The target is a biotin/lipoyl-containing protein from Achromobacter, possibly a single domain of it.

Target sequence: MDIEVVMPAIGAGTTQGKILQWLKQSGDAVKAGDILAEIETDKAVIELEALDSGVLHRIHVPAGDTEVPVGDVIATLLSEGGAAAEAASPPPAPAAVPADAPAAH

Starting minibinder: PPPYRFPRQRIIYSKSMFLRELGRPDPRAEREFYLLGDYLRENGQRVRVRRRGGELLIIAEIDSEEKARRFFELIDIFAERLRQ

A model of the two together, with the target as the first chain:
């Protein structure tokens, strides 16, 4: 299950940031609470934490001088074996489908 | 879509960034930066002051957009007092 990692908003009118460095690489195991990246904004540097455990699948924006708008996808995390994988399952239609799926495959 | 989850994050605010906000060099910058840390903490922010690689940093634990907004608001208030 792919979880999109987006450029975070830090408030104070910040609309973009630059990725100073990735502390994980594609294929690396990630635990919730791990620092994924350091992001520079005009106000501060941000250490972005993973909310979910899994494997960092793909980095969409490499570290460098590229300015990334807030909300843009910067990486994809493959969530494994956690309840988060089911929570990141398809958005629910309001139709009477099962609300919860068992553990993902 | 799943419920929005604000990423937990650490905001790293350096003495260099603070001096840039002030717009001038300040020979008492380290003292003022520690005082900023105290000010932030007194105003409800979870912050620590650390020295890393010759740079003095305020590290804030931020778990909501409102706390992030407040963090920078407090810095602006403190800096404005120093400019006067």
């Amino acid at each position: 299950m792919d979880i999109e990692v987006v450029m975070p908003a830090i408030g104070a009118g910040t609309t973009q940031g630059k990725i100073l460095q990735w502390l994980k690489q594609s294929g690396d195991a990630v635990k919730a609470g791990d620092i994924l990246a350091e992001i520079e904004t005009d106000k501060a540097v941000i250490e972005l934490e993973a909310l979910d455990s899994g494997v960092l699948h793909r980095i969409h924006v490499p570290a460098g001088d590229t300015e990334v708008p807030v909300g843009d996808v910067i990486a994809t995390l493959l969530s494994e074996g956690g309840a988060a994988a089911e929570a990141a399952s398809p958005p629910p239609a309001p139709a009477a489908v099962p609300a919860d799926a068992p553990a993902a495959h | 879509p799943p419920p929005y989850r604000f990423p937990r994050q650490r905001i790293i605010y350096s003495k260099s960034m603070f001096l840039r906000e002030l717009g001038r060099p300040d020979p008492r910058a380290e003292r003022e930066f520690y005082l900023l840390g105290d000010y932030l903490r007194e105003n409800g922010q979870r912050v620590r002051v650390r020295r890393r690689g010759g740079e003095l940093l305020i590290i804030a634990e931020i778990d909501s957009e409102e706390k992030a907004r407040r963090f920078f608001e407090l810095i602006d208030i403190f800096a404005e007092r120093l400019r006067q």

All structures and binding effects here are computed estimates that only experiments could confirm.

## Step 1: R5M/F72Y

The starting design is the first template, the best design so far, on which replacements are made. Its loop residue Arg5 forms a salt bridge with target Asp52, while Phe72, in the third helix, rests against target Ile10, Ala12, Lys43 and Ala44. With R5M/F72Y, predicted affinity falls, and the template stays. The model cannot place this variant reliably, so its contacts offer no explanation.

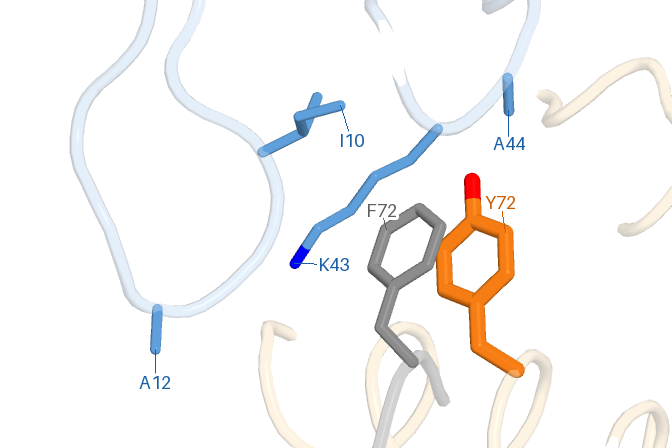
F72Y near target Ile10, Ala12, Lys43 and Ala44, with the old side chain gray, the new one orange and target residues blue. Only one of the repeated predictions is pictured each time, with dashes for its possible hydrogen bonds; a bond that most other predictions lack is treated as absent in the text.

## Step 2: R5M/R8K

R5M is now paired with R8K in the first strand, where Arg8 forms a salt bridge with target Glu49. The calculation disfavors the pair, which is dropped. Again no dependable binding arrangement emerges. Lysine keeps the charge but offers fewer hydrogen bonds than arginine, which might matter once the Arg5 salt bridge is gone too.

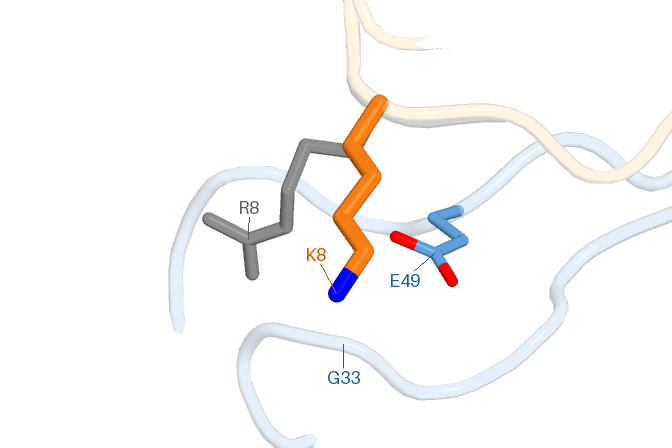
R8K beside target Gly33 and Glu49.

## Step 3: R5M/Q9F

This time R5M accompanies a replacement of Gln9, a first-strand residue lying against target Ile46. Predicted affinity rises, and both replacements enter the template. Met5 finds no stable partner, but Phe9 reaches target Pro8, Ile10, Ile46 and Leu48. This hydrophobic patch plausibly suits a nonpolar ring better than an amide, although Q9F is not tested alone.

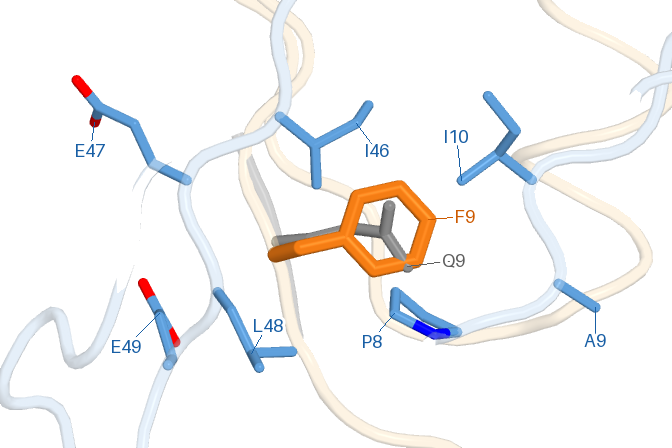
Q9F among target Pro8, Ile10, Ile46 and Leu48.

## Step 4: Y4R/R69N

Neither Tyr4, in the N-terminal loop, nor Arg69, in the third helix, touches the target consistently. Y4R/R69N is predicted to boost binding and is carried forward. Arg4 hydrogen-bonds to the backbone of target Gly71, and Asn69 to that of target Ala12. The binder's loop also settles: Pro3 meets target Met1, and both Pro3 and Met5 form backbone hydrogen bonds with target Glu4. The gain probably reflects this wider interface.

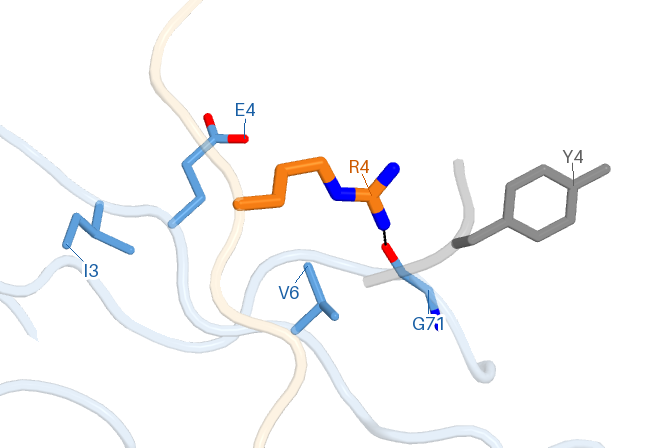
Y4R near target Ile3, Glu4, Val6 and Gly71, with the old binder overlaid on the new pose.

## Step 5: M17Y/F72Y

Met17, in the first helix, contacts target Ala44, and Phe72 contacts target Ala12, Lys43 and Ala44. The variant comes out ahead in the prediction and becomes the template. Both tyrosines lie against target Lys43, and Tyr72 keeps Ala12. Binder Phe6 gains target Val6, while Pro3 leaves target Met1.

Tyrosine may suit a lysine neighbor because its ring can cover the aliphatic stem while its hydroxyl tolerates polar surroundings. F72Y also featured in step 1, so a replacement's fate can depend on its partner and template.

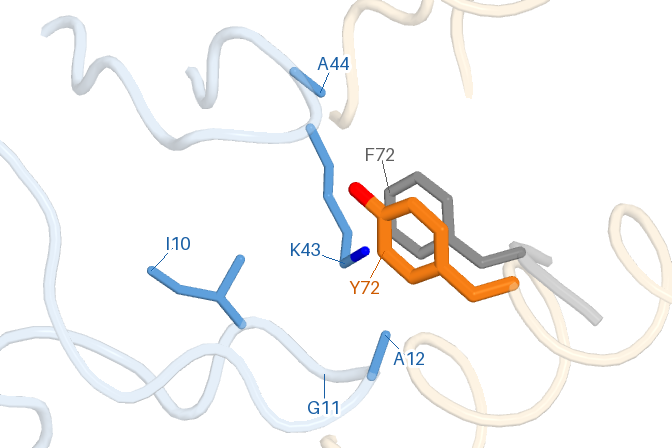
F72Y near target Ala12, Lys43 and Ala44.

## Step 6: R10H/R52K

Arg10, in the first strand, pairs with the backbone of target Glu47 and forms salt bridges with Glu47 and Glu49. Arg52, in the second strand, has no lasting contact in this template. The calculation favors R10H/R52K, and both are kept.

His10 retains the backbone pairing, hydrogen-bonds to both glutamates and rests on Glu47, while Lys52 stays unengaged. Binder Pro3 regains target Met1, Met5 reaches target Ala50, and Pro7 trades target Leu48 for Val5. A compact hydrogen-bonding ring can apparently serve these acids without salt bridges.

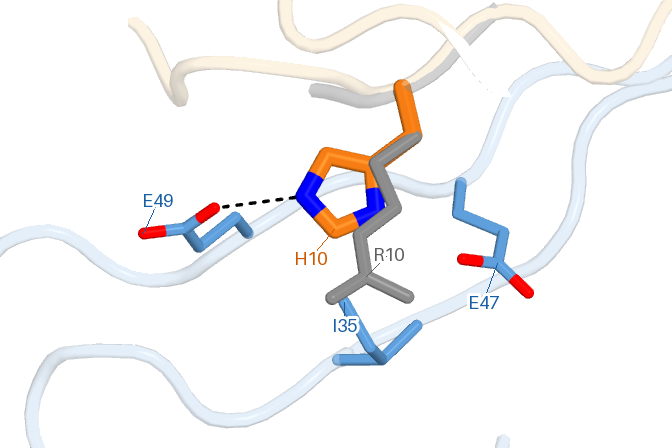
R10H beside target Ile35, Glu47 and Glu49.

## Step 7: F6Y/Y13E

The binder's loop residue Phe6 sits on target Val6, and Tyr13, in the first strand, only grazes target Lys43. The new variant is less likely to bind, by the model, and is set aside. Tyr6 keeps the Val6 contact, and Glu13 forms no salt bridge with Lys43 despite the opposite charge. Binder Arg4 even gains a hydrogen bond to the target's Gly71 backbone, so the contacts leave the decline unexplained.

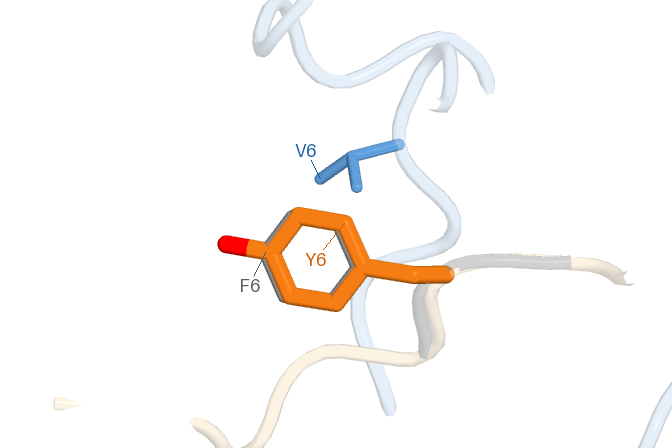
F6Y next to target Val6.

## Step 8: S16E/Y39F

Ser16 and Tyr39, in the binder's first and second helices, make no regular contact with the target. Predicted affinity falls sharply, and the template is unchanged. The new residues do not engage the target either, though binder Met5 loses target Ala50. That hardly accounts for the drop, which might come from the binder's own fold or from added negative charge against an acidic target.

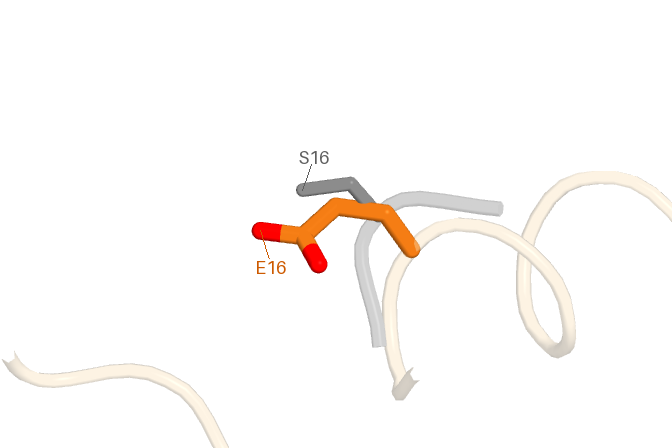
S16E, with no target residue close enough to be drawn.

## Step 9: F9L/N69R

Phe9 covers target Pro8, Ala9, Ile10, Ile46 and Leu48, and Asn69 hydrogen-bonds to the backbone of target Ala12. F9L/N69R is predicted to diminish binding greatly and is discarded. Leu9 reaches only Pro8 and Ile46, while Arg69 merely brushes target Gly11. Binder Met5 also loses its backbone bond to target Val6. Either the smaller hydrophobic side chain or the missing Asn69 bond could be responsible, and this step alone cannot separate them.

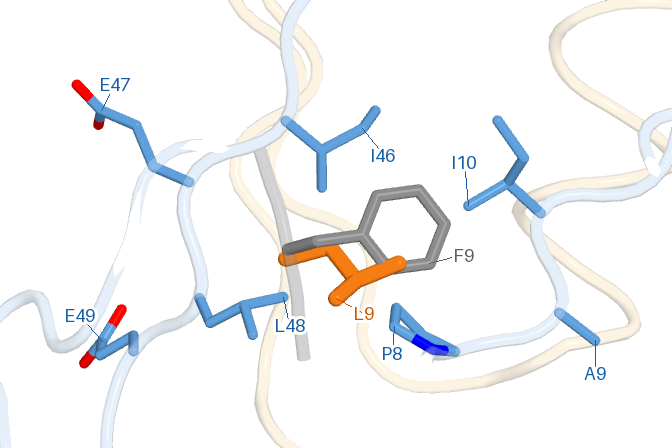
F9L among target Pro8, Ile10, Ile46 and Leu48.

## Step 10: I12W/A68M

Ile12, in the first strand, pairs with the backbone of target Val45 and nestles against Val45 and Glu47. Ala68, in the third helix, lightly touches target Ile10 and Gly11. The variant comes out far behind in the prediction and is not kept. No trustworthy bound structure results. Both replacements add bulk, so crowding is a reasonable guess, and isoleucine's preference for strands may also count.

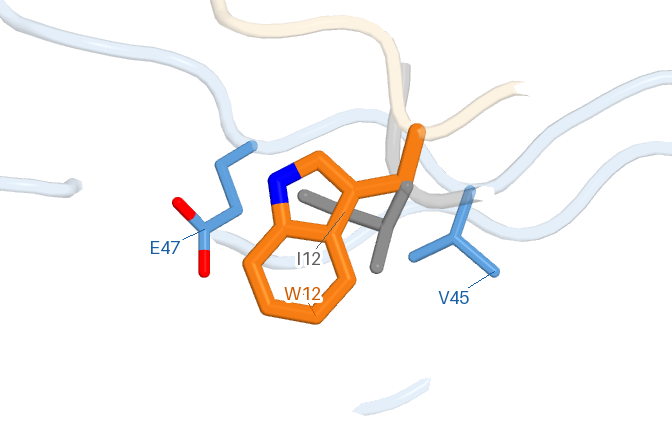
I12W beside target Val45 and Glu47.

## Step 11: Y17W/Y72Q

The binder's Tyr17 and Tyr72 both lean on target Lys43, and Tyr72 also meets target Ala12. The calculation strongly disfavors replacing them, so both remain. Trp17 touches target Asp42 as well as Lys43, Gln72 keeps the old partners, and binder Met5 loses target Ala50. Such modest changes say little about the cause, though glutamine may offer a poorer packing surface than a ring.

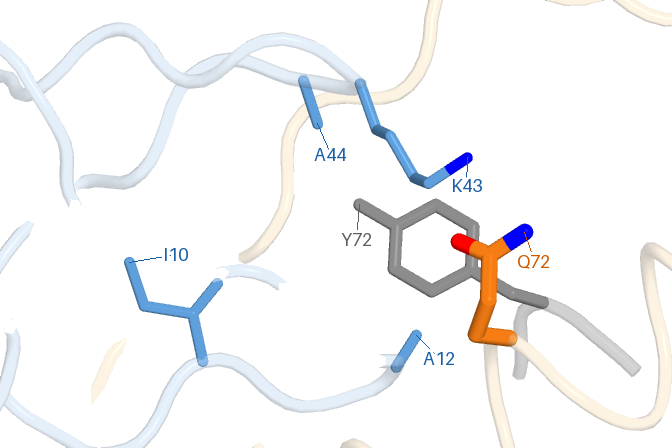
Y72Q near target Ala12, Lys43 and Ala44.

## Step 12: F6M/A68Y

Phe6 rests on target Val6, while Ala68 just reaches target Ile10 and Gly11. With F6M/A68Y, predicted affinity falls steeply, and the template holds. Met6 adds target Pro8, and Tyr68 presses on Ile10 and Gly11 and hydrogen-bonds to target Thr14. However, binder Phe9 and Glu65 lose target Ala9, and His10 no longer lies against target Glu47. As in step 10, a large residue at position 68 may disturb the surrounding fit.

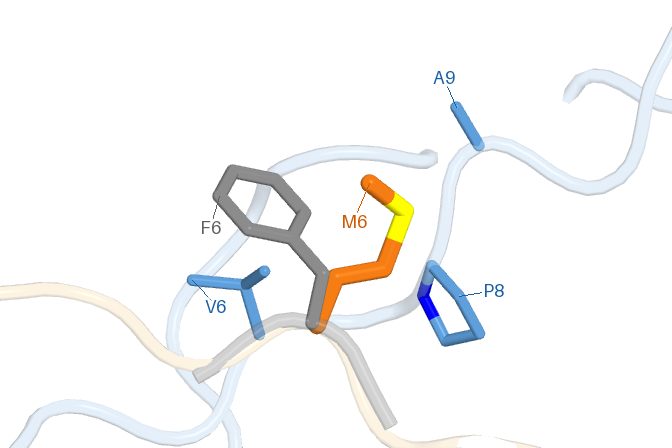
F6M near target Val6, Pro8 and Ala9.

## Step 13: P2S/F9L

Pro2, near the binder's N-terminus, touches target Glu4, and Phe9 spans the hydrophobic patch around target Ile46. Predicted affinity is essentially unchanged, and the template is retained. Ser2 still meets Glu4, and Leu9 again reaches only target Pro8 and Ile46. Binder Pro3 and Pro7 pick up target Ile3 and Leu48, respectively, which may compensate. Since leucine is tolerated here, N69R becomes the likelier cause of the loss in step 9.

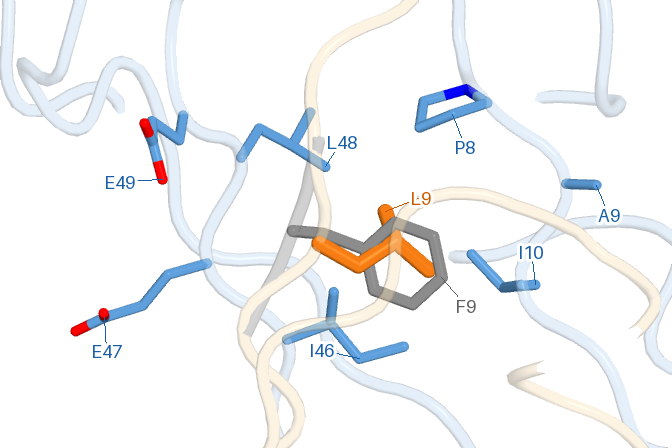
F9L near target Pro8, Ile10, Ile46 and Leu48.

## Step 14: P3E/E65Q

Pro3 lies on target Met1 and forms a backbone hydrogen bond with target Glu4, while Glu65, in the third helix, contacts target Ala9. The variant is much less likely to bind, by the model, and is dropped. Gln65 keeps Ala9, but Glu3 disengages, and binder Pro2, Arg4 and Met5 lose contacts with target Glu4 or Val6. Proline's rigidity probably helps position this loop, and glutamate may be repelled by the target's acidic N-terminal strand.

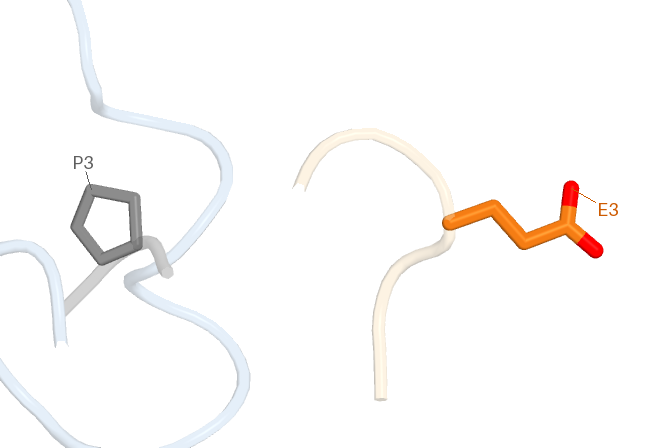
P3E with the old binder overlaid on the new pose and no target residue close enough to be drawn.

## Step 15: R4N/Y72L

In the current template, Arg4 forms a salt bridge with target Glu4 and lies against target Val6, and Tyr72 contacts target Ala12 and Lys43. R4N/Y72L is predicted to diminish binding markedly and goes no further. Asn4 only skims target Ile3 and Glu4, binder Pro2 and Pro3 lose their hold, and Leu72 keeps just Lys43. The short, neutral asparagine seems unable to anchor the loop, though losing the ring at position 72 may contribute.

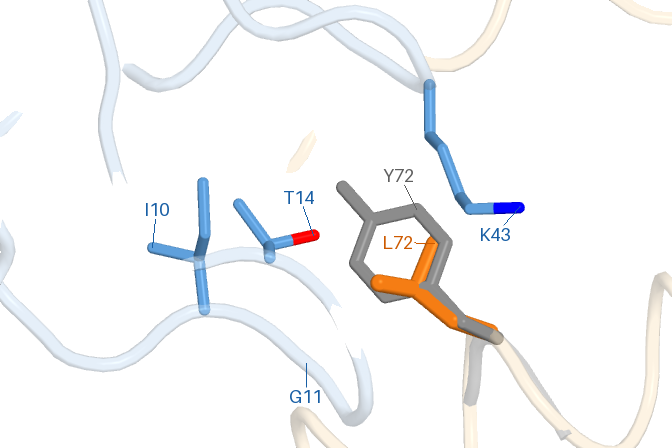
Y72L near target Ile10, Gly11, Thr14 and Lys43, with the old binder overlaid on the new pose.

## Step 16: N69H/Y72E

Both positions lie in the third helix, where Asn69 bonds to the backbone of target Ala12 and Tyr72 rests on Ala12 and Lys43. Predicted affinity falls a long way, so the template stands. His69 and Glu72 contact target Gly11 instead, with no salt bridge to Lys43. Binder Met5 also loses its backbone bonds to target Glu4 and Val6. The helix appears to depend on a short hydrogen-bonding amide, an aromatic ring, or both.

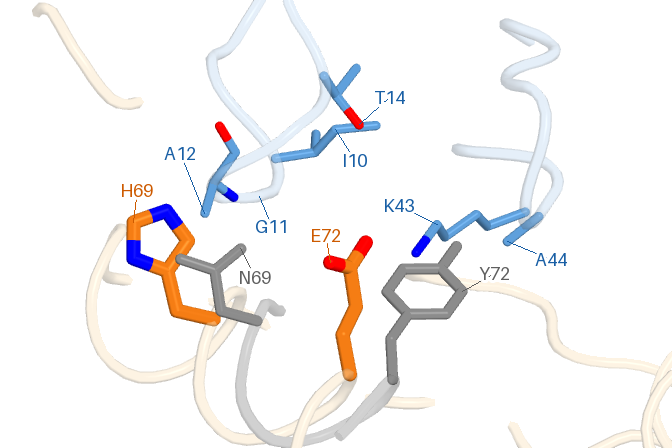
Y72E and N69H near target Gly11, Ala12, Thr14 and Lys43.

## Step 17: P2A/F6Q

In the binder's N-terminal loop, Pro2 touches target Glu4 and Phe6 touches target Val6. The variant comes out about level in the prediction and is not adopted. Ala2 keeps Glu4, while Gln6 contacts Val6 and target Pro8 and hydrogen-bonds to the backbone of target Ala9. That bond may offset the lost ring. If position 6 is this tolerant, suspicion in steps 7 and 12 shifts toward Y13E and A68Y.

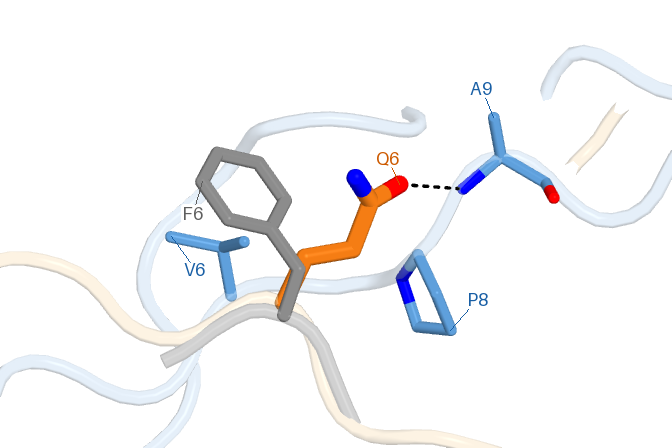
F6Q near target Val6, Pro8 and Ala9.

## Step 18: P7I/Y17S

Pro7, just before the first strand, sits against target Val5 and Pro8, and Tyr17 against target Lys43. The calculation heavily disfavors this pair, leaving the template in place. Ile7 contacts target Val5 and Leu77, and Ser17 scarcely reaches Lys43. The binder's loop rearranges: Phe6 moves to target Ile3, Leu51 and Asp52, while Pro2, Pro3 and Arg4 lose their interactions with target Glu4. Proline likely keeps the loop in register, and serine may be too small to cover Lys43.

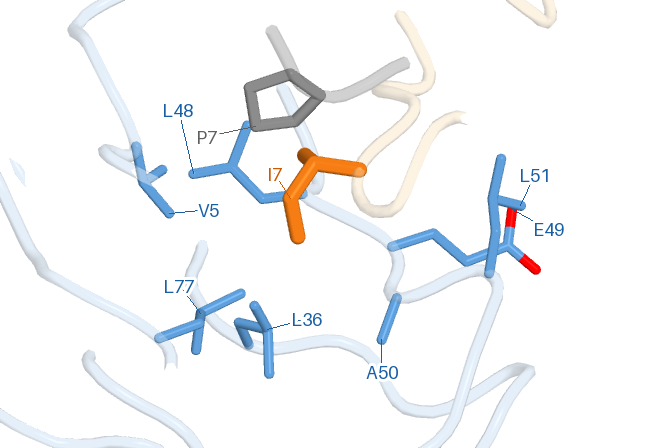
P7I near target Val5, Leu48, Leu51 and Leu77.

## The final template

The best design overall is the one from step 6, carrying Y4R/R5M/Q9F/R10H/M17Y/R52K/R69N/F72Y. Its predicted affinity is far above that of the start, and its interface is modelled with confidence.

Final sequence: PPPRMFPRFHIIYSKSYFLRELGRPDPRAEREFYLLGDYLRENGQRVRVRRKGGELLIIAEIDSEEKANRFYELIDIFAERLRQ

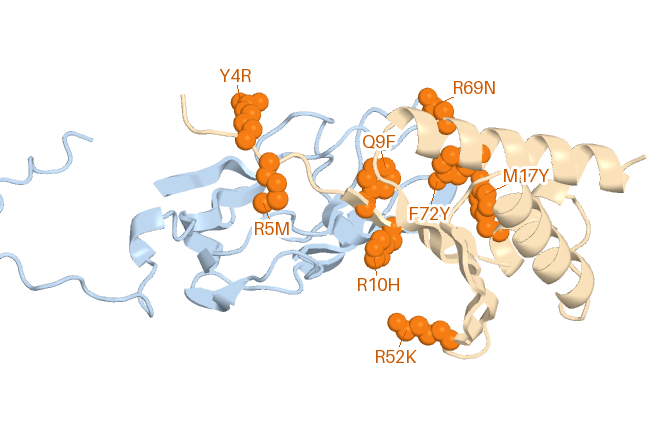
The final complex, with the target pale blue, the binder pale orange and side chains that differ from the start as orange spheres.

Because replacements come in pairs, preferences at single positions remain inferences. The predictions favor a binder strand whose Arg8, His10 and Ile12 pair with the backbone of target Glu49, Glu47 and Val45. Positive or hydrogen-bonding side chains suit those glutamates. Binder position 9 calls for a hydrophobic residue over target Pro8 and Ile46, with phenylalanine reaching further than leucine.

They also favor a loop laid along the target's N-terminal strand, shaped by Pro3 and Pro7, with Arg4 at target Glu4 and Met5 backbone-bonded to target Glu4 and Val6. Binder positions 2 and 6 appear more forgiving. On the helices, the preferred residues are tyrosines at 17 and 72 against target Lys43, and Asn69 at the backbone of target Ala12.

The calculations argue against bulk at binder positions 12 and 68, nonaromatic residues at 72, and replacing Pro3, Arg4, Pro7 or Asn69. Added glutamates also warrant caution, since every variant that introduces one against this acidic target falls behind in the prediction.